# Design review: a nanobody against a bacteriophage protein

The target was a bacteriophage protein from Pseudomonadota.

Target sequence: MNNEKEIRWVGSSYDDILEFPAEARREAGFQLGRLQVGLDPEDWKPFDDLGPGVREVRIRDARGIYRVMYVAKFEEAIYVLHCFQKQTQATSKQDKEVTAVRYRAIVRERKAQT

Starting nanobody, numbered sequentially along the chain: EVQLVESGGGLVQPGGSLRLSCAASGFTLSDYYNSWVRQAPGKGLEWIGRITDLGTIDYNPSLKSLVTISRDNSKNTLYLQMNSLRAEDTATYYCATLIETEDELFKMYWGQGTTVTVSS

Structure prediction before any mutation:
């Protein structure tokens, strides 16, 4: 059981997920734990236009709609790009931009480490 | 300190039933999410189901009719009841608990596993 993939938190994503209500945070942690052992989250949506392999984990909660943006295609880690509460039915332009910027920063950083 | 110990595995004939136990120590099981996961020989991990800190249970849809998860809080023990066992249920069965800490959002703790062999 020591094959768990590392989670790397990009930008403020760790601090942002800590602000989720406790039940939403626990559910998000469970879905990320599934990713660490090679399973898919239970409820997710692709967002390849923000970066190849970017996905959105959808978290159900009585207090609101929460999302975790991640990419797991890289061998070394699962990168959590952005964690947020949706304020409307659609994911905001700002939340998409944050995700895309952080994805590109990771790709740049990975390339520099060769 | 945090420990999960599975037990109850062994050899069982096809069509048989088996109850696995996962005894937890060093923490209170019902404060967290608890899961059963299995790994057949030469295969990847297969999620069986989970129970939340609130007692809500969700199962892998392909296994839902064959398994039942329960938790006895007075014994700090998680159970997996398996019925109508088949050869393809031969696997090592693990329990896992997601624990949240101040320094990490969560940490997954695993037991050593208990092996179930279904064979005539």
């Amino acid at each position: 059981m020591n094959n768990e993939k590392e989670i790397r938190w990009v930008g403020s994503s760790y601090d942002d997920i800590l602000e989720f209500p406790a039940e939403a945070r626990r559910e998000a942690g469970f879905q990320l734990g599934r990713l660490q052992v090679g399973l898919d989250p239970e409820d997710w949506k692709p967002f390849d236009d923000l970066g190849p392999g970017v996905r959105e984990v959808r978290i159900r909660d009585a207090r609101g709609i929460y999302r975790v943006m991640y990419v797991a295609k890289f061998e070394e880690a699962i990168y959590v790009l952005h964690c947020f509460q949706k304020q409307t039915q659609a994911t905001s332009k700002q939340d998409k931009e944050v995700t895309a910027v952080r994805y590109r920063a990771i790709v740049r950083e990975r390339k520099a480490q060769t | 300190e945090v420990q999960l110990v599975e037990s109850g595995g062994g050899l069982v004939q096809p069509g048989g039933s088996l109850r696995l136990s996962c005894a937890a120590s060093g923490f209170t099981l019902s404060d967290y999410y608890n899961s059963w996961v299995r790994q057949a020989p030469g295969k990847g991990l297969e999620w069986i189901g989970r129970i939340t800190d609130l007692g809500t249970i969700d199962y892998n849809p392909s296994l839902k009719s064959l398994v039942t998860i329960s938790r006895d809080n007075s014994k700090n023990t998680l159970y997996l009841q398996m019925n109508s066992l088949r050869a393809e249920d031969t696997a090592t069965y693990y329990c896992a608990t997601l624990i949240e800490t101040e320094d990490e959002l969560f940490k997954m703790y695993w037991g050593q596993g208990t092996t179930v062999t279904v064979s005539s």

All structures and binding effects described here were computed, and none has been checked by experiment.

## CDR3 and CDR2 along the target's helical face

Carrying F106Q in CDR3, the binder was predicted to attach to the target far less firmly than the starting design. Phe106 had rested against the target's Ile7, Gly29, Leu32 and Gln36, a largely nonpolar surface. The glutamine variant could not be placed reliably on the target, so its contacts were unknown, though a polar amide was plausibly a poor substitute for the ring. The starting design remained the running best.

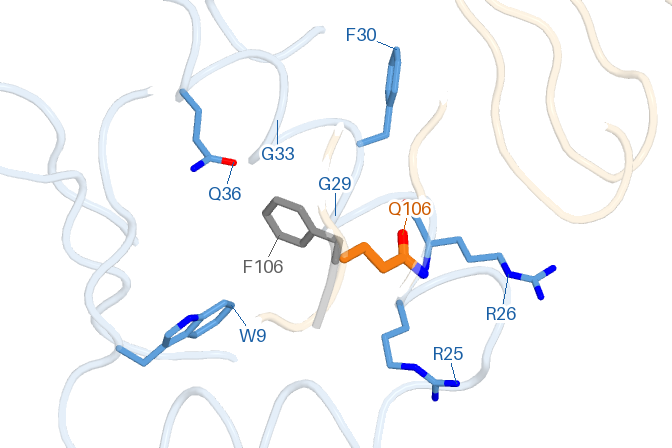
F106Q is shown with the old side chain in gray, the new one in orange and target residues, including Trp9, Gly29 and Gln36, in blue. Throughout, dashed lines are the polar contacts of just the one model drawn; a bond that most other predictions lack is treated as absent in the text.

For the candidate combining D53N in CDR2 with M108F in CDR3, predicted affinity relative to the running best rose. Asn53 still lay against the target's Arg26, although the salt bridge made by aspartate was gone. Phe108 kept methionine's contact with the target's Gly33 and also reached its Phe30, bringing two aromatic rings together. This candidate alone could not divide the credit between the changes, and both were carried forward.

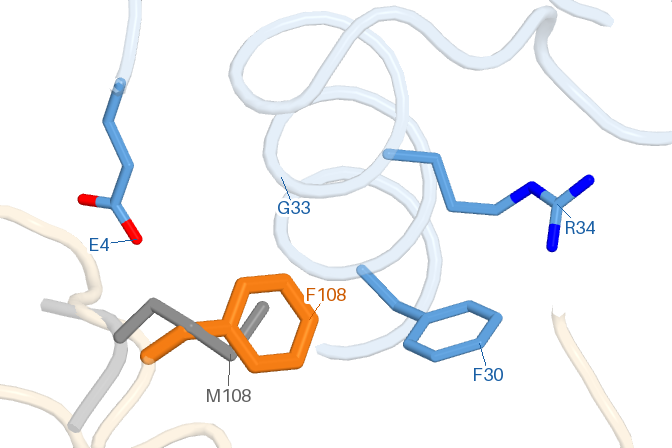
M108F is shown beside the target's Glu4, Phe30, Gly33 and Arg34.

## The CDR1 side of the interface

What Y32H did, in the prediction, was boost binding greatly. Neither tyrosine nor histidine at this CDR1 position held a lasting contact with the target, although elsewhere the binder's Phe106 began to press on the target's Arg26. An indirect effect on loop shape was possible, but the contacts did not explain so large a gain. His32 became part of the running best.

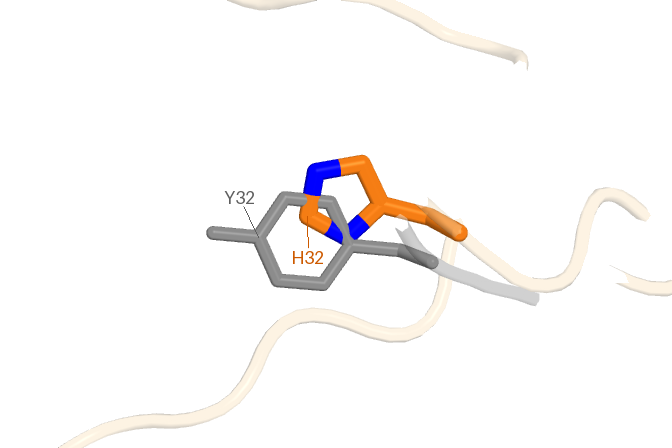
Y32H is shown with no target residue near enough to be drawn.

With Y33H at the next position, the binder was expected to hold the target far less firmly. Tyr33 had lain across the target's Arg26, Glu27 and Phe30 and formed a hydrogen bond to Glu27. Histidine still met Arg26 and Glu27 but lost both Phe30 and the hydrogen bond, and the binder's Phe106 came away from Arg26. The smaller, more polar ring probably covered this stretch of helix less well. Tyr33 stayed.

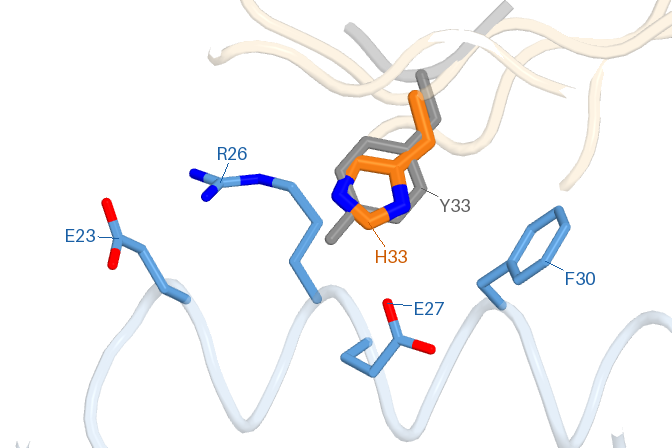
Y33H is shown against the target's Glu23, Arg26, Glu27 and Phe30.

## Position 108 and the polar residues of CDR2

For the F108I variant, computed affinity fell below that of the running best. Isoleucine kept the contact with the target's Gly33 but did not reach Phe30. Other contacts shifted too: the binder's Leu98 also lost Phe30, and its Leu105 traded the target's Ile17 and Arg25 for Leu18. New contacts from the binder's Leu54 and Glu100 apparently did not make up for the missing ring, and the change was dropped.

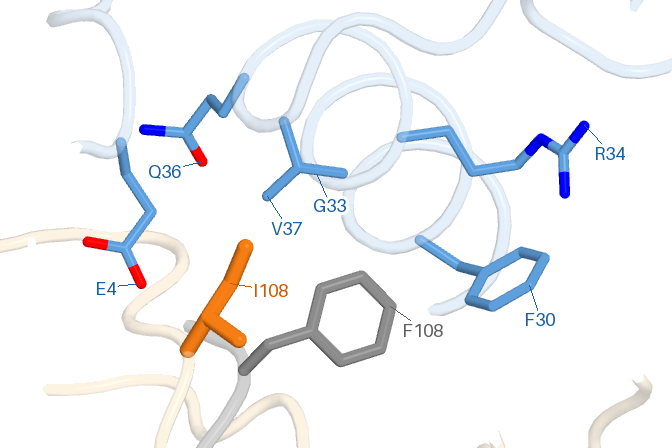
F108I is shown near target residues including Phe30, Gly33 and Val37.

The modelled effect of D58G in CDR2 was to reduce binding. Asp58 had only grazed the target's Arg60, and glycine made no stable contact. Elsewhere, the binder's Arg50 lost its salt bridge to the target's Glu27, and its Phe106 lost the target's Arg26. Asp58 may have helped to position Arg50, or glycine may have loosened the backbone. The aspartate was kept.

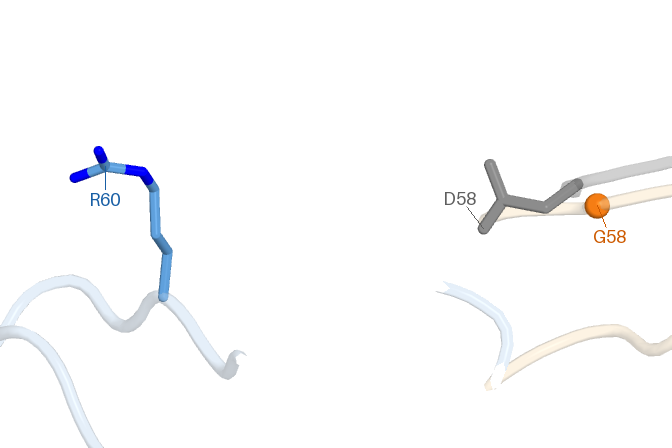
D58G is shown with the target's Arg60.

Carrying N53D, which restored the starting residue, the binder was predicted to attach less firmly. In the running best, Asn53 leaned on the target's Arg26 and formed a hydrogen bond to its Glu23. Aspartate exchanged these for a salt bridge with Arg26. With the target's Glu23 so near, a neutral amide able to donate a hydrogen bond probably suited the site better than another negative charge. This result supported Asn53 in its own right, and it stayed.

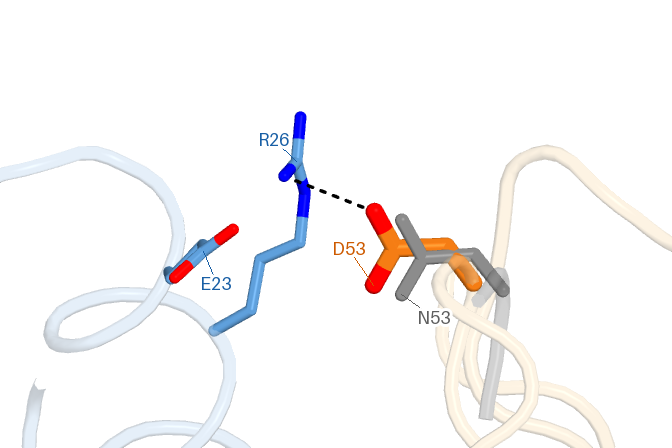
N53D is shown with the target's Glu23 and Arg26.

For the F108H candidate, predicted affinity fell far below that of the running best. Like isoleucine, histidine touched the target's Gly33 but missed Phe30. The binder's Phe106 also shifted, gaining the target's Trp9 and losing Arg26. A flat ring was evidently not enough, and the larger loss than with isoleucine suggested that polarity carried an extra cost here. Phe108 was retained.

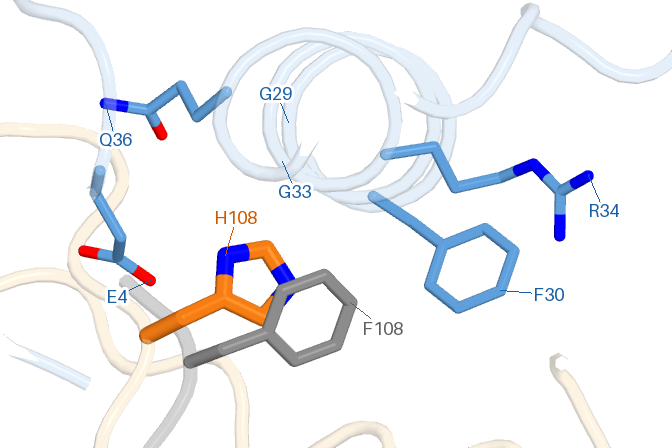
F108H is shown among target residues including Gly29, Phe30 and Gly33.

## CDR3 near the target's Trp9 and Tyr14

What D58G and L105V did together was reduce predicted binding. Leu105 in CDR3 had nestled against the target's Trp9, Ile17 and Arg25, whereas the shorter valine met only Tyr14, through packing and a backbone hydrogen bond. Gly58 again gave up the faint contact with the target's Arg60. Because D58G had already been unfavorable alone, the valine's share of the loss could not be judged. Neither change was kept.

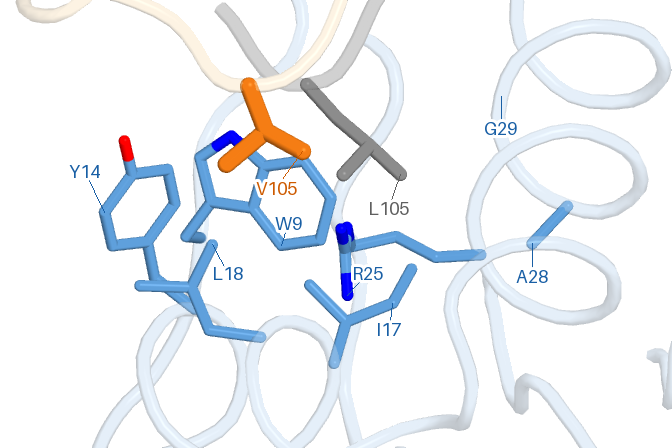
L105V is shown with target residues including Trp9, Tyr14, Ile17 and Arg25.

Carrying L105W, the binder was expected to attach to the target more firmly. Tryptophan preserved leucine's contacts with the target's Trp9, Ile17 and Arg25 and extended to Tyr14, Ala28, Gly29 and Leu32. The broad indole ring appeared to fill a mostly hydrophobic pocket that leucine had only partly occupied. Trp105 joined the running best.

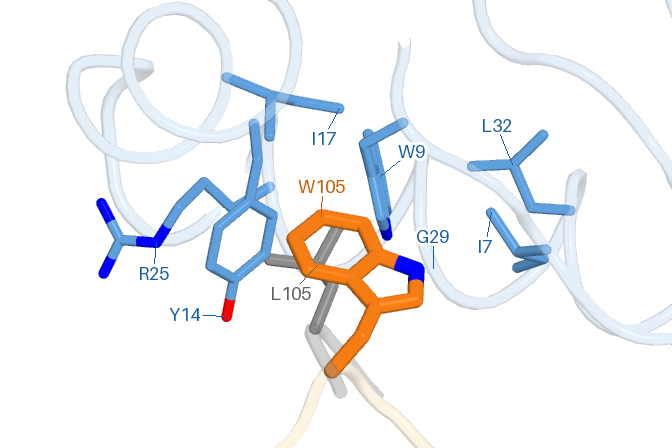
L105W is shown among target residues including Trp9, Tyr14, Ile17, Gly29 and Leu32.

## Around the target's Glu27

For the R50I variant in CDR2, modelled affinity dropped sharply relative to the running best. Isoleucine still touched the target's Phe30 but could not replace arginine's salt bridge with Glu27. The binder's Asp58 also ended up near the target's Glu42, placing like charges together. Arg50 seemed to supply positive charge to an acidic neighborhood, and new hydrogen bonds from CDR3 did not offset its removal. The arginine stayed.

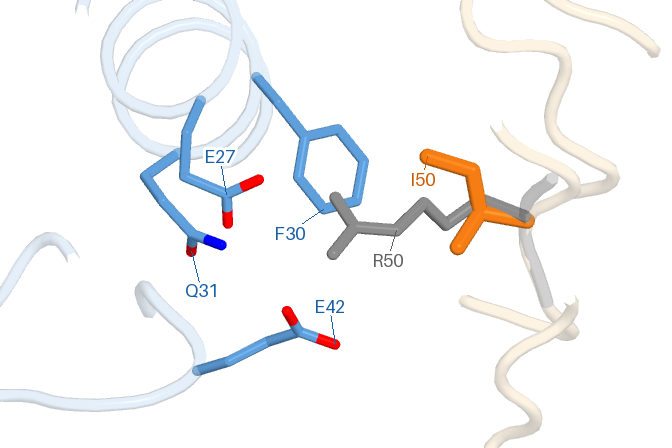
R50I is shown beside the target's Glu27, Phe30, Gln31 and Glu42.

What Y33R did was greatly reduce computed binding. Arg33 formed a salt bridge with the target's Glu27 and stayed against Phe30, but no longer touched Arg26. The binder's Asn53 also lost Arg26, while its Leu98 and Phe106 both lost the target's Gly29. A flexible, positive side chain near the target's Arg26 probably disturbed packing that the tyrosine ring had supported. The change was discarded.

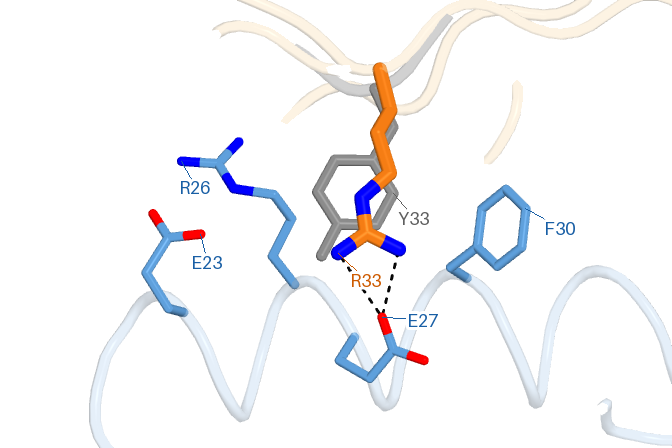
Y33R is shown with the target's Glu23, Arg26, Glu27 and Phe30.

## The aromatic and nonpolar contacts of CDR1 and CDR3

With W105Y, the binder was predicted to grip the target less firmly. Tyrosine retained most of tryptophan's partners, lost the target's Ala28, and added Leu18 and a hydrogen bond to the backbone of Arg25. Such similar contacts did not readily explain the loss, although the larger, less polar indole may simply have filled the pocket more snugly. Trp105 remained.

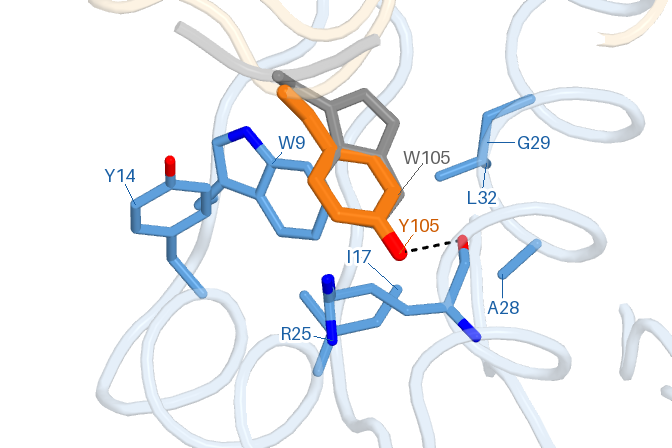
W105Y is shown with target residues including Trp9, Tyr14, Arg25 and Ala28.

For the candidate pairing D31E with Y33F in CDR1, predicted affinity stayed about level with the running best. The binder's residue 31 only brushed the target's Arg26 in either form. Phe33 covered the target's Arg26, Glu27 and Phe30 as tyrosine had, without the hydrogen bond to Glu27. This suggested that the ring mattered more than its hydroxyl, unless the two changes had offset each other. Neither was carried forward.

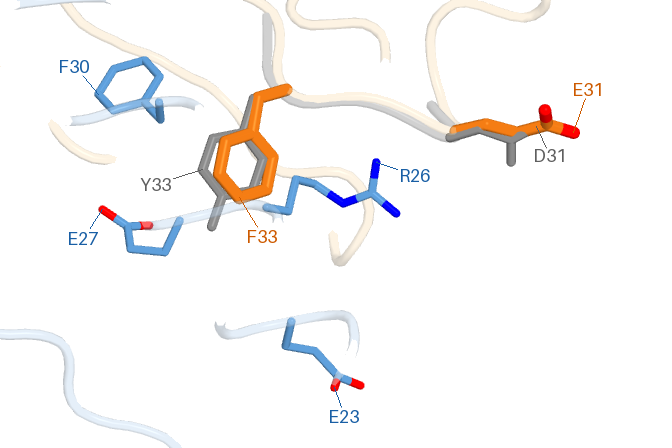
Y33F and D31E are shown near the target's Glu23, Arg26, Glu27 and Phe30.

The joint effect of W105L and F108M, both returns to starting residues, was a large reduction in modelled binding. Leu105 touched the target's Leu18 but gave up Ala28, Gly29 and Leu32. Met108 only skimmed the target's Glu4, Phe30 and Gly33, where phenylalanine had sat closely against the latter two. The loss could not be apportioned, but it agreed with the earlier signs that both sites preferred large rings. The running best was unchanged.

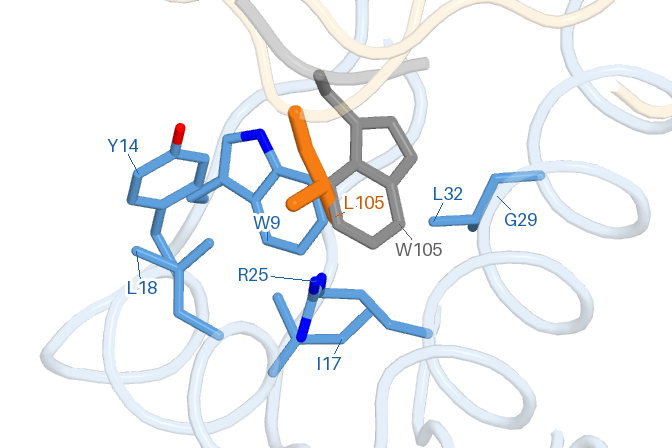
W105L is shown among target residues including Trp9, Tyr14, Leu18 and Leu32.

Carrying F108L, the binder was expected to attach less firmly. Leucine made only glancing contact with the target's Glu4, Gly33 and Val37, and the packing against Phe30 disappeared. As with isoleucine, hydrophobic character alone seemed insufficient without the reach and flat face of a phenyl ring. Phe108 was kept.

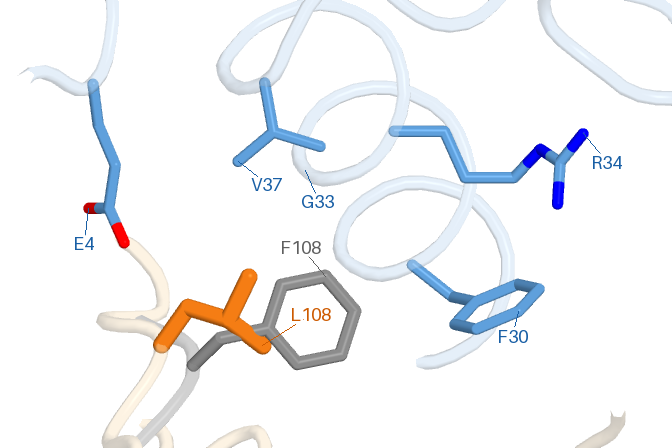
F108L is shown beside target residues including Glu4, Phe30, Gly33 and Val37.

For the variant with Y33W and F106R, computed affinity fell steeply from the running best. Trp33 kept the packing against the target's Arg26, Glu27 and Phe30 but lacked the hydrogen bond. Phe106 had contacted the target's Arg25, Arg26 and Gly29, whereas Arg106 met only Arg26, bringing positive charges together. Repulsion was a plausible cause, though this candidate alone could not separate the changes. Both were set aside.

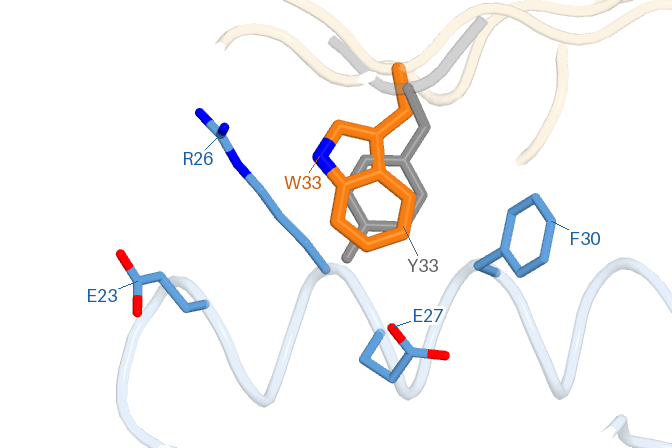
Y33W, from the paired changes, is shown with the target's Glu23, Arg26, Glu27 and Phe30.

What Y33W did alone was leave predicted binding about as it was. Tryptophan again spanned the target's Arg26, Glu27 and Phe30 without a hydrogen bond. The binder's Asn53 lost the target's Arg26, as it had in the previous candidate, and its Leu45 gained the target's Leu39. This tolerance pointed to F106R as the main source of the preceding loss. With no gain on offer, Tyr33 stayed.

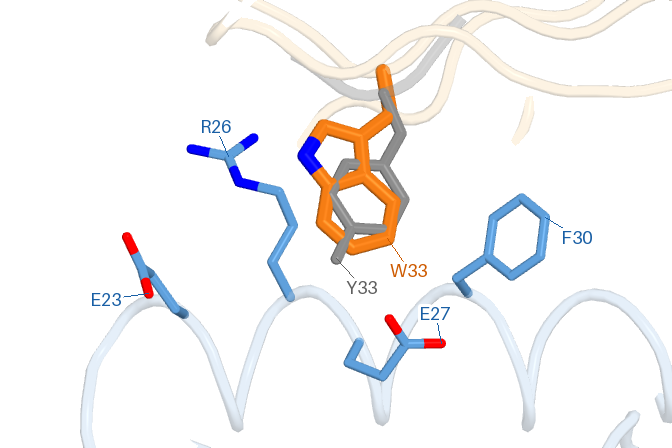
Y33W, as a single change, is shown with the target's Glu23, Arg26, Glu27 and Phe30.

With L98F in CDR3, the binder was predicted to attach far less firmly. Phenylalanine touched the same target residues as leucine, Gly29 and Phe30, and the losses appeared elsewhere. The binder's Trp105 withdrew from the target's Ala28 and Leu32, and its Trp110 lost a hydrogen bond to the target's Glu4. The extra bulk may have propped the surfaces apart. Leu98 was retained.

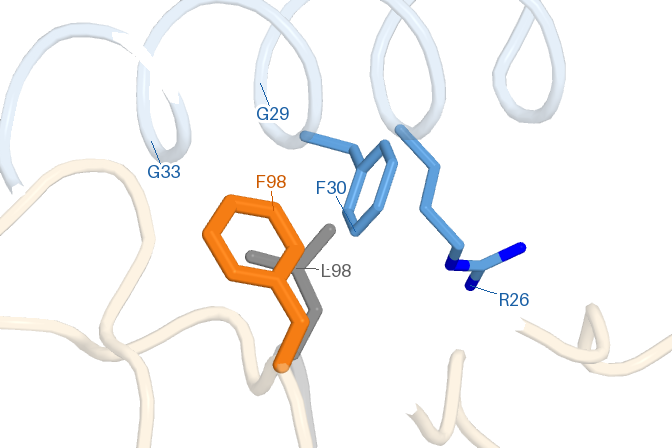
L98F is shown against the target's Arg26, Gly29, Phe30 and Gly33.

## The interface as a whole

The best design overall carried Y32H, D53N, L105W and M108F. It was predicted to bind far more strongly than the starting nanobody, and its interface was modelled with confidence.

Final sequence: EVQLVESGGGLVQPGGSLRLSCAASGFTLSDHYNSWVRQAPGKGLEWIGRITNLGTIDYNPSLKSLVTISRDNSKNTLYLQMNSLRAEDTATYYCATLIETEDEWFKFYWGQGTTVTVSS

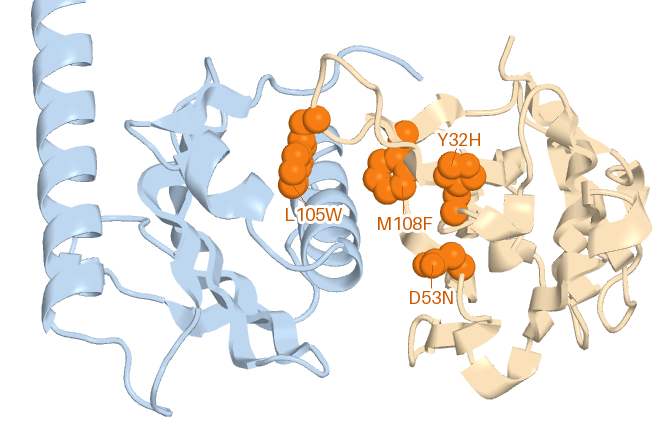
The final complex is shown with the target in pale blue, the binder in pale orange and the side chains that differ from the start as orange spheres.

The predictions favored a binder that covered the target's helix from Arg25 to Gly33, and the adjoining pocket, with well-fitted nonpolar side chains. In CDR3 this meant tryptophan at 105, reaching the target's Trp9, Tyr14, Ile17 and Leu32, along with phenylalanine at 106 over the target's Gly29 and at 108 against its Phe30 and Gly33. Position 98 did better with leucine than with a bulkier ring. The binder's framework residues Leu45, Trp47, Tyr94 and Trp110 also touched the target, but were never varied.

On the more polar side, the models favored a large aromatic residue at binder position 33, where tyrosine's hydrogen bond appeared dispensable. They preferred Arg50 opposite the target's Glu27 and a neutral Asn53 near its Glu23 and Arg26. The binder's His32 and Asp58 were also preferred despite little or no direct contact, for reasons that remained uncertain.

The changes to avoid, according to the predictions, were glutamine or arginine at 106, histidine or an aliphatic side chain at 108, smaller residues at 105, phenylalanine at 98, histidine or arginine at 33, glycine at 58 and loss of the positive charge at 50. New salt bridges at 33 and 53 brought no net benefit, and the models generally favored keeping the fitted aromatic contacts intact.